Student: The target is the twitching motility protein PilT from an unclassified Arthrobacter: MIIYVDTSAALKLVVEEKESTAAATYLSTAAARGDKLVASMLLYTELHCAAHRRGLPGGLVNSVLGGLNLVDLARSDLMYAAALPGGLRSVDAIHLASAIRLQSDVLVAYDAELLTAAVEAGLNVLSPGSNSPYAGGQD

The starting antibody Fv, numbered sequentially along each chain, is: VH: QVQLVQSGAEVKKPGASVKVSCKASGYNFELSSMHWVRQAPGQGLEYMGWIYIFFNISNYAQKFQGRVTMTRDTSISTVYMEVRRLRSDDTAVYYCATLNPKGFVWGQGTLVTVSS VL: DIVMTQSPSSLSASVGDRVTITCRASQNIYGFLHWYQHEPGKAPKLLIYAASNLAGGVTSRFSGSGSGTDFTLTISTLQPEDFATYYCLQSLRRIRTFGGGTKVDIK

This is the structural model for those sequences.
Amino acid sequence: MIIYVDTSAALKLVVEEKESTAAATYLSTAAARGDKLVASMLLYTELHCAAHRRGLPGGLVNSVLGGLNLVDLARSDLMYAAALPGGLRSVDAIHLASAIRLQSDVLVAYDAELLTAAVEAGLNVLSPGSNSPYAGGQD
Amino acid sequence: QVQLVQSGAEVKKPGASVKVSCKASGYNFELSSMHWVRQAPGQGLEYMGWIYIFFNISNYAQKFQGRVTMTRDTSISTVYMEVRRLRSDDTAVYYCATLNPKGFVWGQGTLVTVSS
Amino acid sequence: DIVMTQSPSSLSASVGDRVTITCRASQNIYGFLHWYQHEPGKAPKLLIYAASNLAGGVTSRFSGSGSGTDFTLTISTLQPEDFATYYCLQSLRRIRTFGGGTKVDIK
């Protein structure tokens, strides 16, 4: 499988939160079975910026990013994101666009608006450790 | 209101090709996907594949690799599904479908009959 | 492609009966399984999505359960309008696959 890791999921690997154990377990188990964990270079910037704001060591962020296949953004990702209707934040819309272009089987995220938009685009979503109604997707 | 309108029934001979159209309205076609499913007489539903419109990326079930091509024309909000080298067991009703939050919205179906 | 094995392939039942249909995936699909009702000449109708969630406008006589590889559709009290063919569909992979279908006939 191709699993796109959103910033909300990657943050749980850097900062201990309610769902951190479930997120780490899901992603490590997926990697062990040969699934591809992917993200765009937007995650690189977002995770480092969040670590700076929180006073976290850059080494921790680099360790998390090293476990992911980071892919460059494309112009088409930005153009898709700009065309999306609704109230999605720019960075979330760009993550959704990249997840689709990379042919991801599943988007791992925790933001309700992003999860809704992903399901509408035909992308499966998971929020490990969450009681999210979006687990499993709607077909 | 989301609506998918398919081209009319076709009768083809073995070895020919068929191209079924699916015209979309009532939603943002360019940011969507289009899925194709068929049902042969007396058989179950069979998923064929899908196209993501904006990126023009198609994915085909293994059975159809090399025989099926999905294309789109965004200027008329239309997807085309072509089956080449038709056989009698390709006789089926072919459906297009798009996914929205409440599940798939289906076209009316297109009967393709392959007979000599 | 993920193979979906649905059973039984057909069954006969009476109005009022409890009906159980099963679907097994060839690999873990988590909760990415959906149940459809289909009558010939009509579009498939979504009944249950994501293993256990009732689709909008669907009677609570229908319920779904399971996760991983083994899934069940239950019709608690069969009604005349429920005589149809039922399909499971996995959506985990970009290539979706249907089960073989279960035809529910009047006994």

Tutor: All structures and outcomes here are model predictions, untested by experiment.

Student: Does the candidate with VH F55L and VL R93M gain or lose affinity relative to the start?

Tutor: It loses a great deal of predicted affinity. VH Phe55 originally rests against target Ser76, Tyr80, Ala97, Ile100 and Arg101, and VL Arg93 against target Met1. The candidate cannot be placed reliably, so its new contacts are unknown.

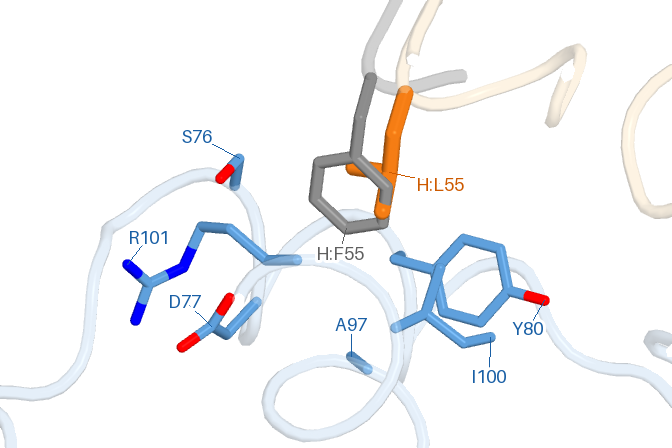
VH F55L, with the old side chain gray, the new orange, and target residues including Tyr80 and Ile100 blue. Throughout, dashed lines are the polar contacts of just the one model drawn; only those that persist from model to model count as bonds in the text.

Student: What happens to binding with VL L89F and L92Y?

Tutor: It probably deteriorates. In CDR-L3, Tyr92 still touches target Met1 but loses Leu92's backbone hydrogen bond to target Asn124, a plausible cost. VL position 89 gives up only a glancing contact with target Asp139.

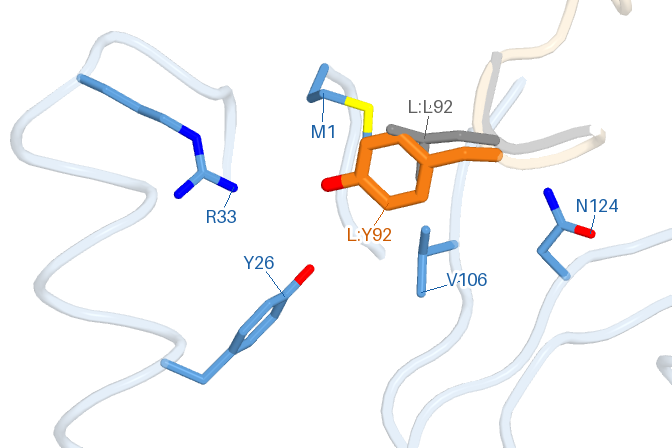
VL L92Y beside target Met1 and Asn124.

Student: Would VL R94N with R96K bind better or worse?

Tutor: Better, by prediction, making this the running best. VL Asn94 keeps the hydrogen bonds to target Gln103 and Asp105 but drops the salt bridge to Asp105, while VL Lys96 lets go of target Asp139. Those salt bridges seem dispensable, though the contacts don't readily explain the gain.

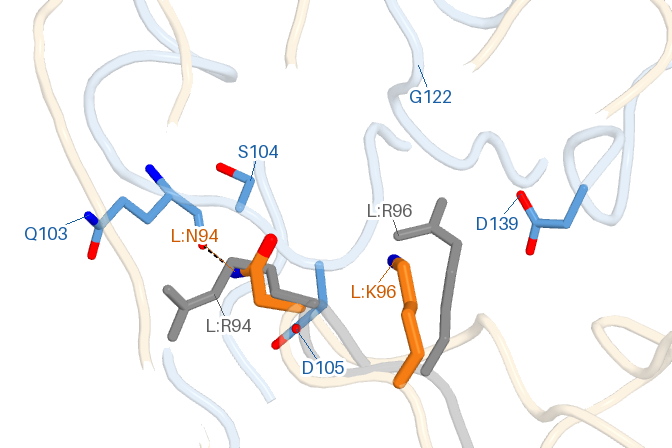
VL R94N and R96K with target Gln103, Asp105 and Asp139.

Student: Can adding VH I57Y and VL L92K out-bind the running best?

Tutor: No, it is predicted to fall short. VH Tyr57 adds a hydrogen bond to the backbone of target Ile100, but VL Lys92, like tyrosine before it, loses the bond to target Asn124. That loss may outweigh the addition.

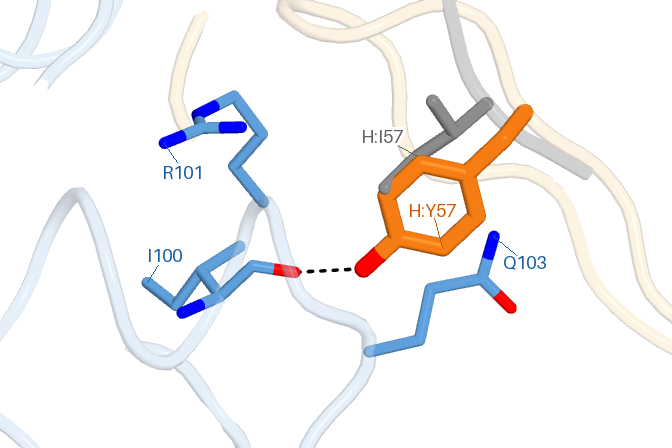
VH I57Y near target Ile100, Arg101 and Gln103.

Student: Do VH N59K and N100L gain or lose affinity?

Tutor: Neither, by prediction, so they are not kept. VH Lys59 only grazes target Gln103, where Asn59 made a hydrogen bond, and VH Leu100 loses a faint contact with target Gln138. That hydrogen bond may contribute little.

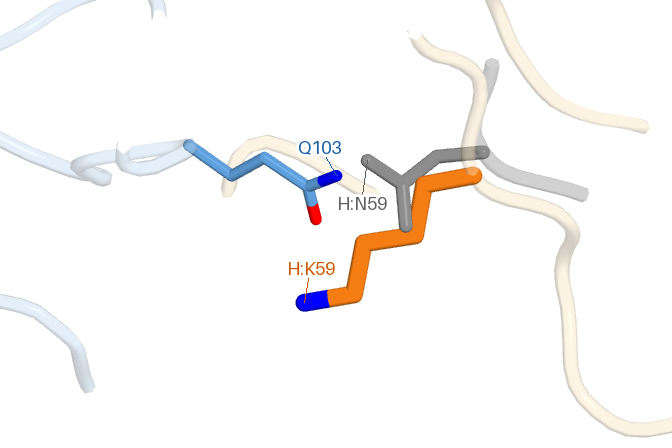
VH N59K beside target Gln103.

Student: How does binding respond to VH N100I and VL L92R?

Tutor: It probably deteriorates sharply. VL Arg92 loses the backbone bond to target Asn124 and brings positive charge near target Arg33, which likely repels it. VH Ile100 makes no lasting contact, and VH Tyr52 parts from target Tyr80.

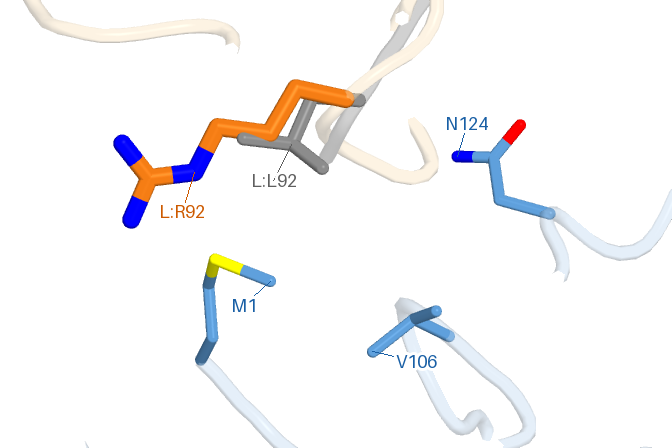
VL L92R with target Met1, Val106 and Asn124.

Student: Suppose I order VH F55H with G103H. Is binding better or worse?

Tutor: Worse, in the model. Of the patch that VH Phe55 covered, the smaller, more polar histidine keeps only target Tyr80 and Ile100. VH His103 loses glycine's faint contacts with target Gln138 and Asp139, and the binder shifts, so either edit could be responsible.

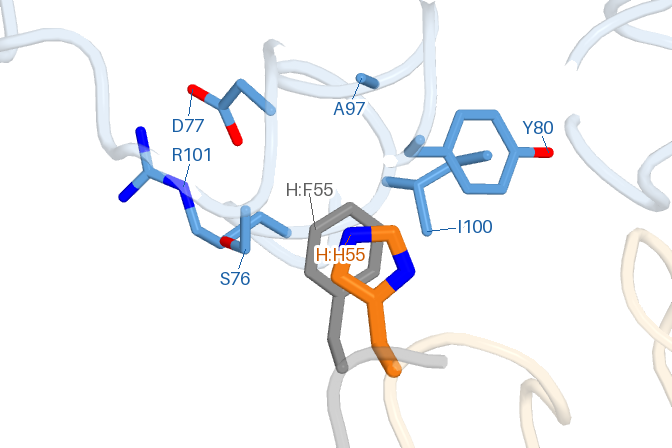
VH F55H among target Ser76, Tyr80, Ile100 and Arg101.

Student: Can VH M34S with Y52R beat the running best?

Tutor: Yes, it is predicted to, and both edits carry forward. In CDR-H2, Arg52 gives up tyrosine's contacts with target Tyr80, stays against Ile100 and hydrogen-bonds to the backbone of Ala121. Arginine's long reach suits donating a bond to a backbone carbonyl. VH position 34 has no stable target contact before or after, but could help indirectly.

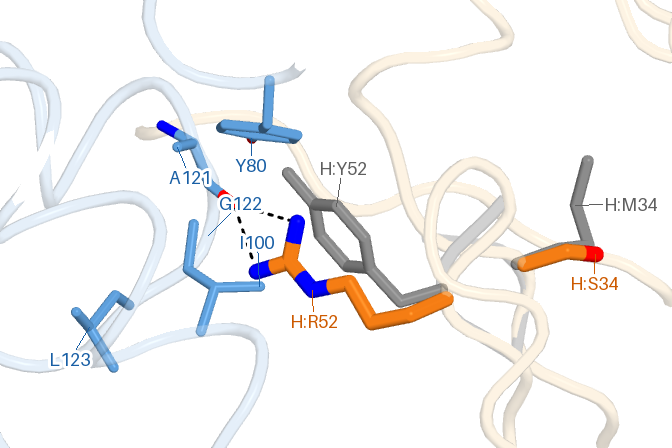
VH Y52R and M34S with target Tyr80, Ile100 and Ala121.

Student: Is affinity gained or lost with VH F55M and VL G31E?

Tutor: Predicted affinity falls steeply. Flexible VH Met55 keeps target Tyr80 and Ile100 but loses Ser76 and Arg101. VL Glu31 meets target Leu126, whereas glycine brushed Ala135. The binder sits differently altogether, making blame hard to assign.

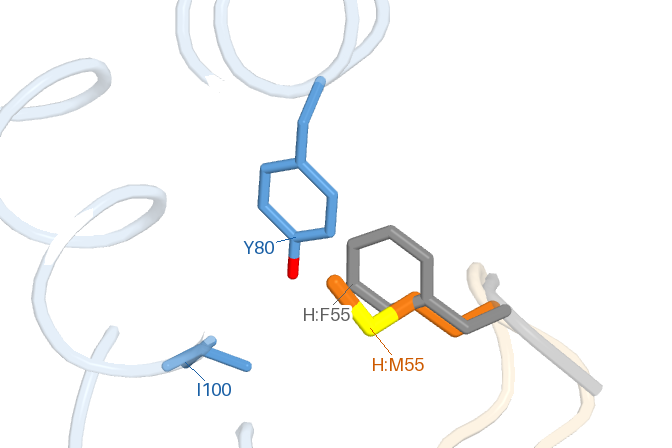
VH F55M near target Tyr80 and Ile100, with the old binder laid onto the new pose.

Student: What happens when the binder carries VH F55L and VL R93Y?

Tutor: Binding probably becomes much weaker. The edits remove the ring of VH Phe55 and the salt bridge that VL Arg93 now makes with target Asp105. No dependable arrangement emerges to show what replaces them.

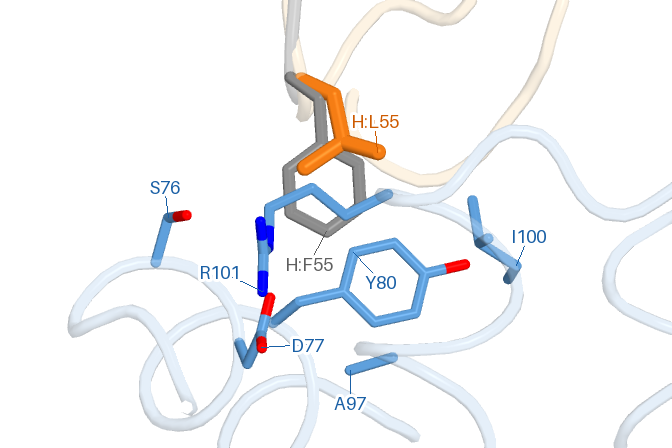
VH F55L near target Tyr80 and Ile100, with the candidate laid onto the earlier pose.

Student: Does the candidate with VH R52Y and VL N94R bind better or worse?

Tutor: Worse; expected binding drops. Both edits restore starting residues. VH Tyr52 keeps target Ile100 but loses the bond to Ala121, and VL Arg94 bonds to target Gln103 and Asp105 without recovering its salt bridge. This suggests that VH Arg52, VL Asn94 or both are useful.

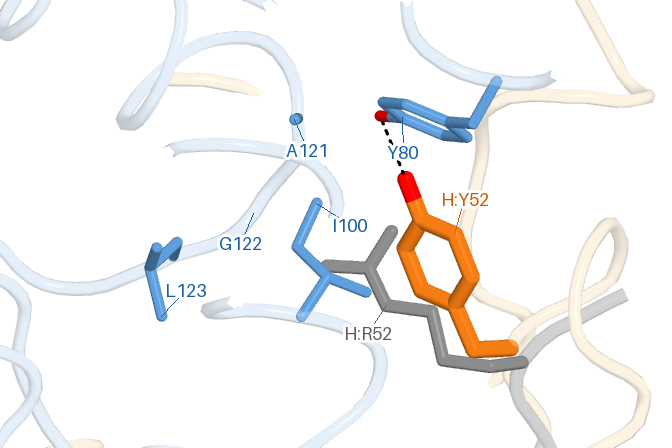
VH R52Y beside target Ile100 and Ala121.

Student: Can VH R52P with VL N28T out-bind the running best?

Tutor: No, it is predicted to fall far short, with no trustworthy placement. Proline cannot reproduce VH Arg52's bond to target Ala121 and may distort CDR-H2. VL Asn28 had no lasting target contact, so proline is the likelier cause.

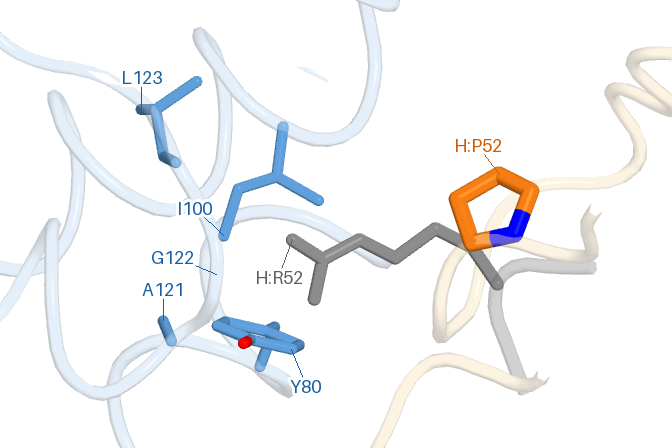
VH R52P near target Ile100 and Ala121, with the candidate laid onto the earlier pose.

Student: Do VH F54L and VL Y30R raise or lower affinity?

Tutor: They greatly lower computed affinity, and the binder shifts. VH Leu54 keeps target Tyr80 and picks up Ile100, but loses Ser76 and Met79. VL Tyr30 lay against target Tyr26 and hydrogen-bonded to Arg33. Arginine there forms a salt bridge with target Asp35, but its closeness to Arg33 may be repulsive.

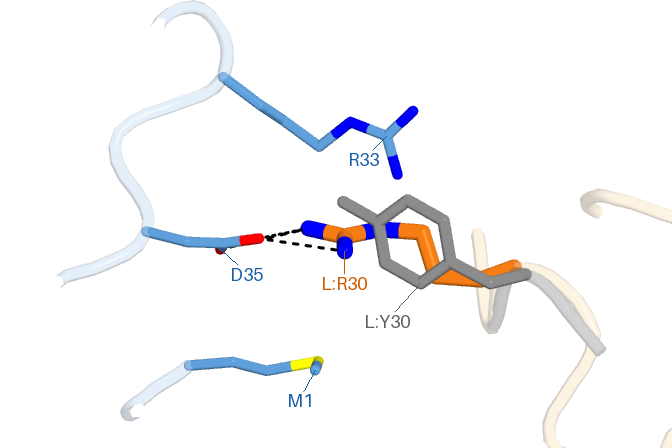
VL Y30R with target Met1, Arg33 and Asp35, the old binder laid onto the new pose.

Student: What do VH F55N and VL R93M do to binding?

Tutor: They probably weaken it severely. Small, polar VH Asn55 merely skims target Tyr80 and Ile100, where phenylalanine nestled. VL Met93 loses target Met1 and the salt bridge to Asp105. The binder moves, and new bonds from VH Ser33 to target Glu120 apparently cannot compensate.

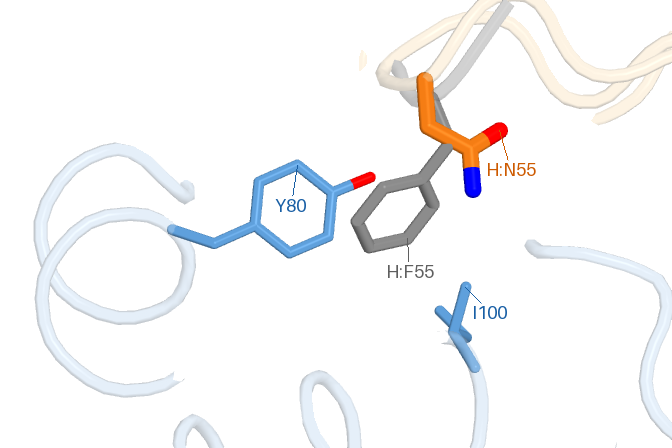
VH F55N near target Tyr80 and Ile100, with the old binder laid onto the new pose.

Student: If I choose VH R52K with VL G31D, is binding better or worse?

Tutor: Worse, by prediction. VH Lys52 retains the charge and the contact with target Ile100, but not the bond to Ala121, suggesting that charge alone is insufficient. VL Asp31, brushing target Ser132 and Tyr134 instead of Ala135, may also contribute.

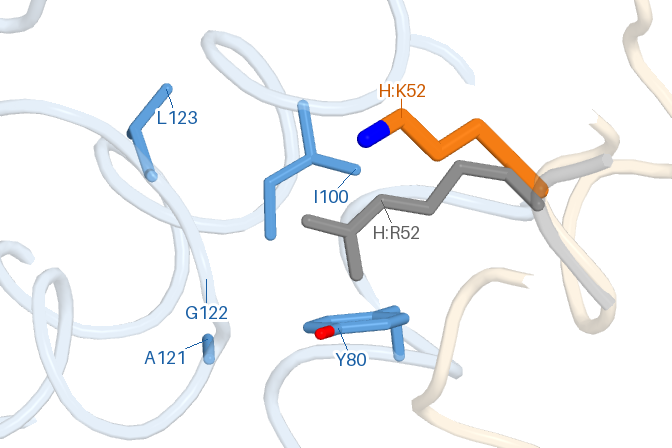
VH R52K beside target Ile100 and Ala121.

Student: Which design is best overall?

Tutor: The one carrying VH M34S and Y52R with VL R94N and R96K. It has a confidently modelled interface and is predicted to bind far better than the start: VH: QVQLVQSGAEVKKPGASVKVSCKASGYNFELSSSHWVRQAPGQGLEYMGWIRIFFNISNYAQKFQGRVTMTRDTSISTVYMEVRRLRSDDTAVYYCATLNPKGFVWGQGTLVTVSS VL: DIVMTQSPSSLSASVGDRVTITCRASQNIYGFLHWYQHEPGKAPKLLIYAASNLAGGVTSRFSGSGSGTDFTLTISTLQPEDFATYYCLQSLRNIKTFGGGTKVDIK

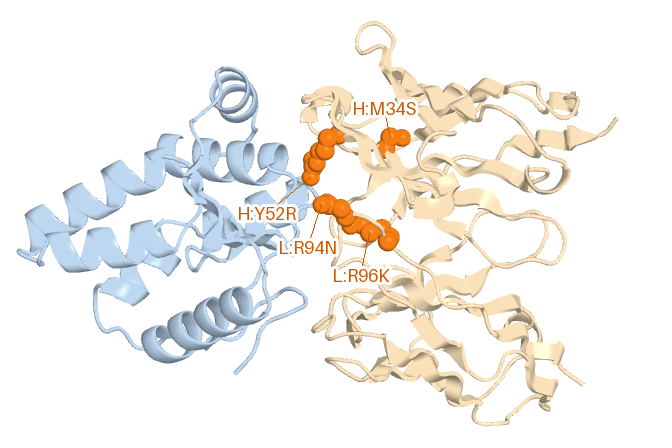
The final complex, with the target pale blue, the binder pale orange and side chains that differ from the start as orange spheres.

Student: So what does this target want from a binder?

Tutor: Since the edits come in pairs, single-position lessons are inferences. In VH, the predictions favor phenylalanines at 54 and 55, covering the helical surface around target Ser76, Tyr80 and Ile100, and arginine at 52, reaching the backbone of target Ala121.

In VL, they favor Tyr30 beside target Tyr26 and Arg33, Leu92 with its backbone bond to target Asn124, and Arg93 paired with target Asp105. Compact, polar VL Asn94 together with Lys96 is preferred over two arginines.

They argue against smaller or non-aromatic side chains at VH 54 and 55, proline, lysine or tyrosine at VH 52, and tyrosine or lysine at VL 92. They also disfavor arginine at VL 30 or 92, where it puts positive charge next to target Arg33.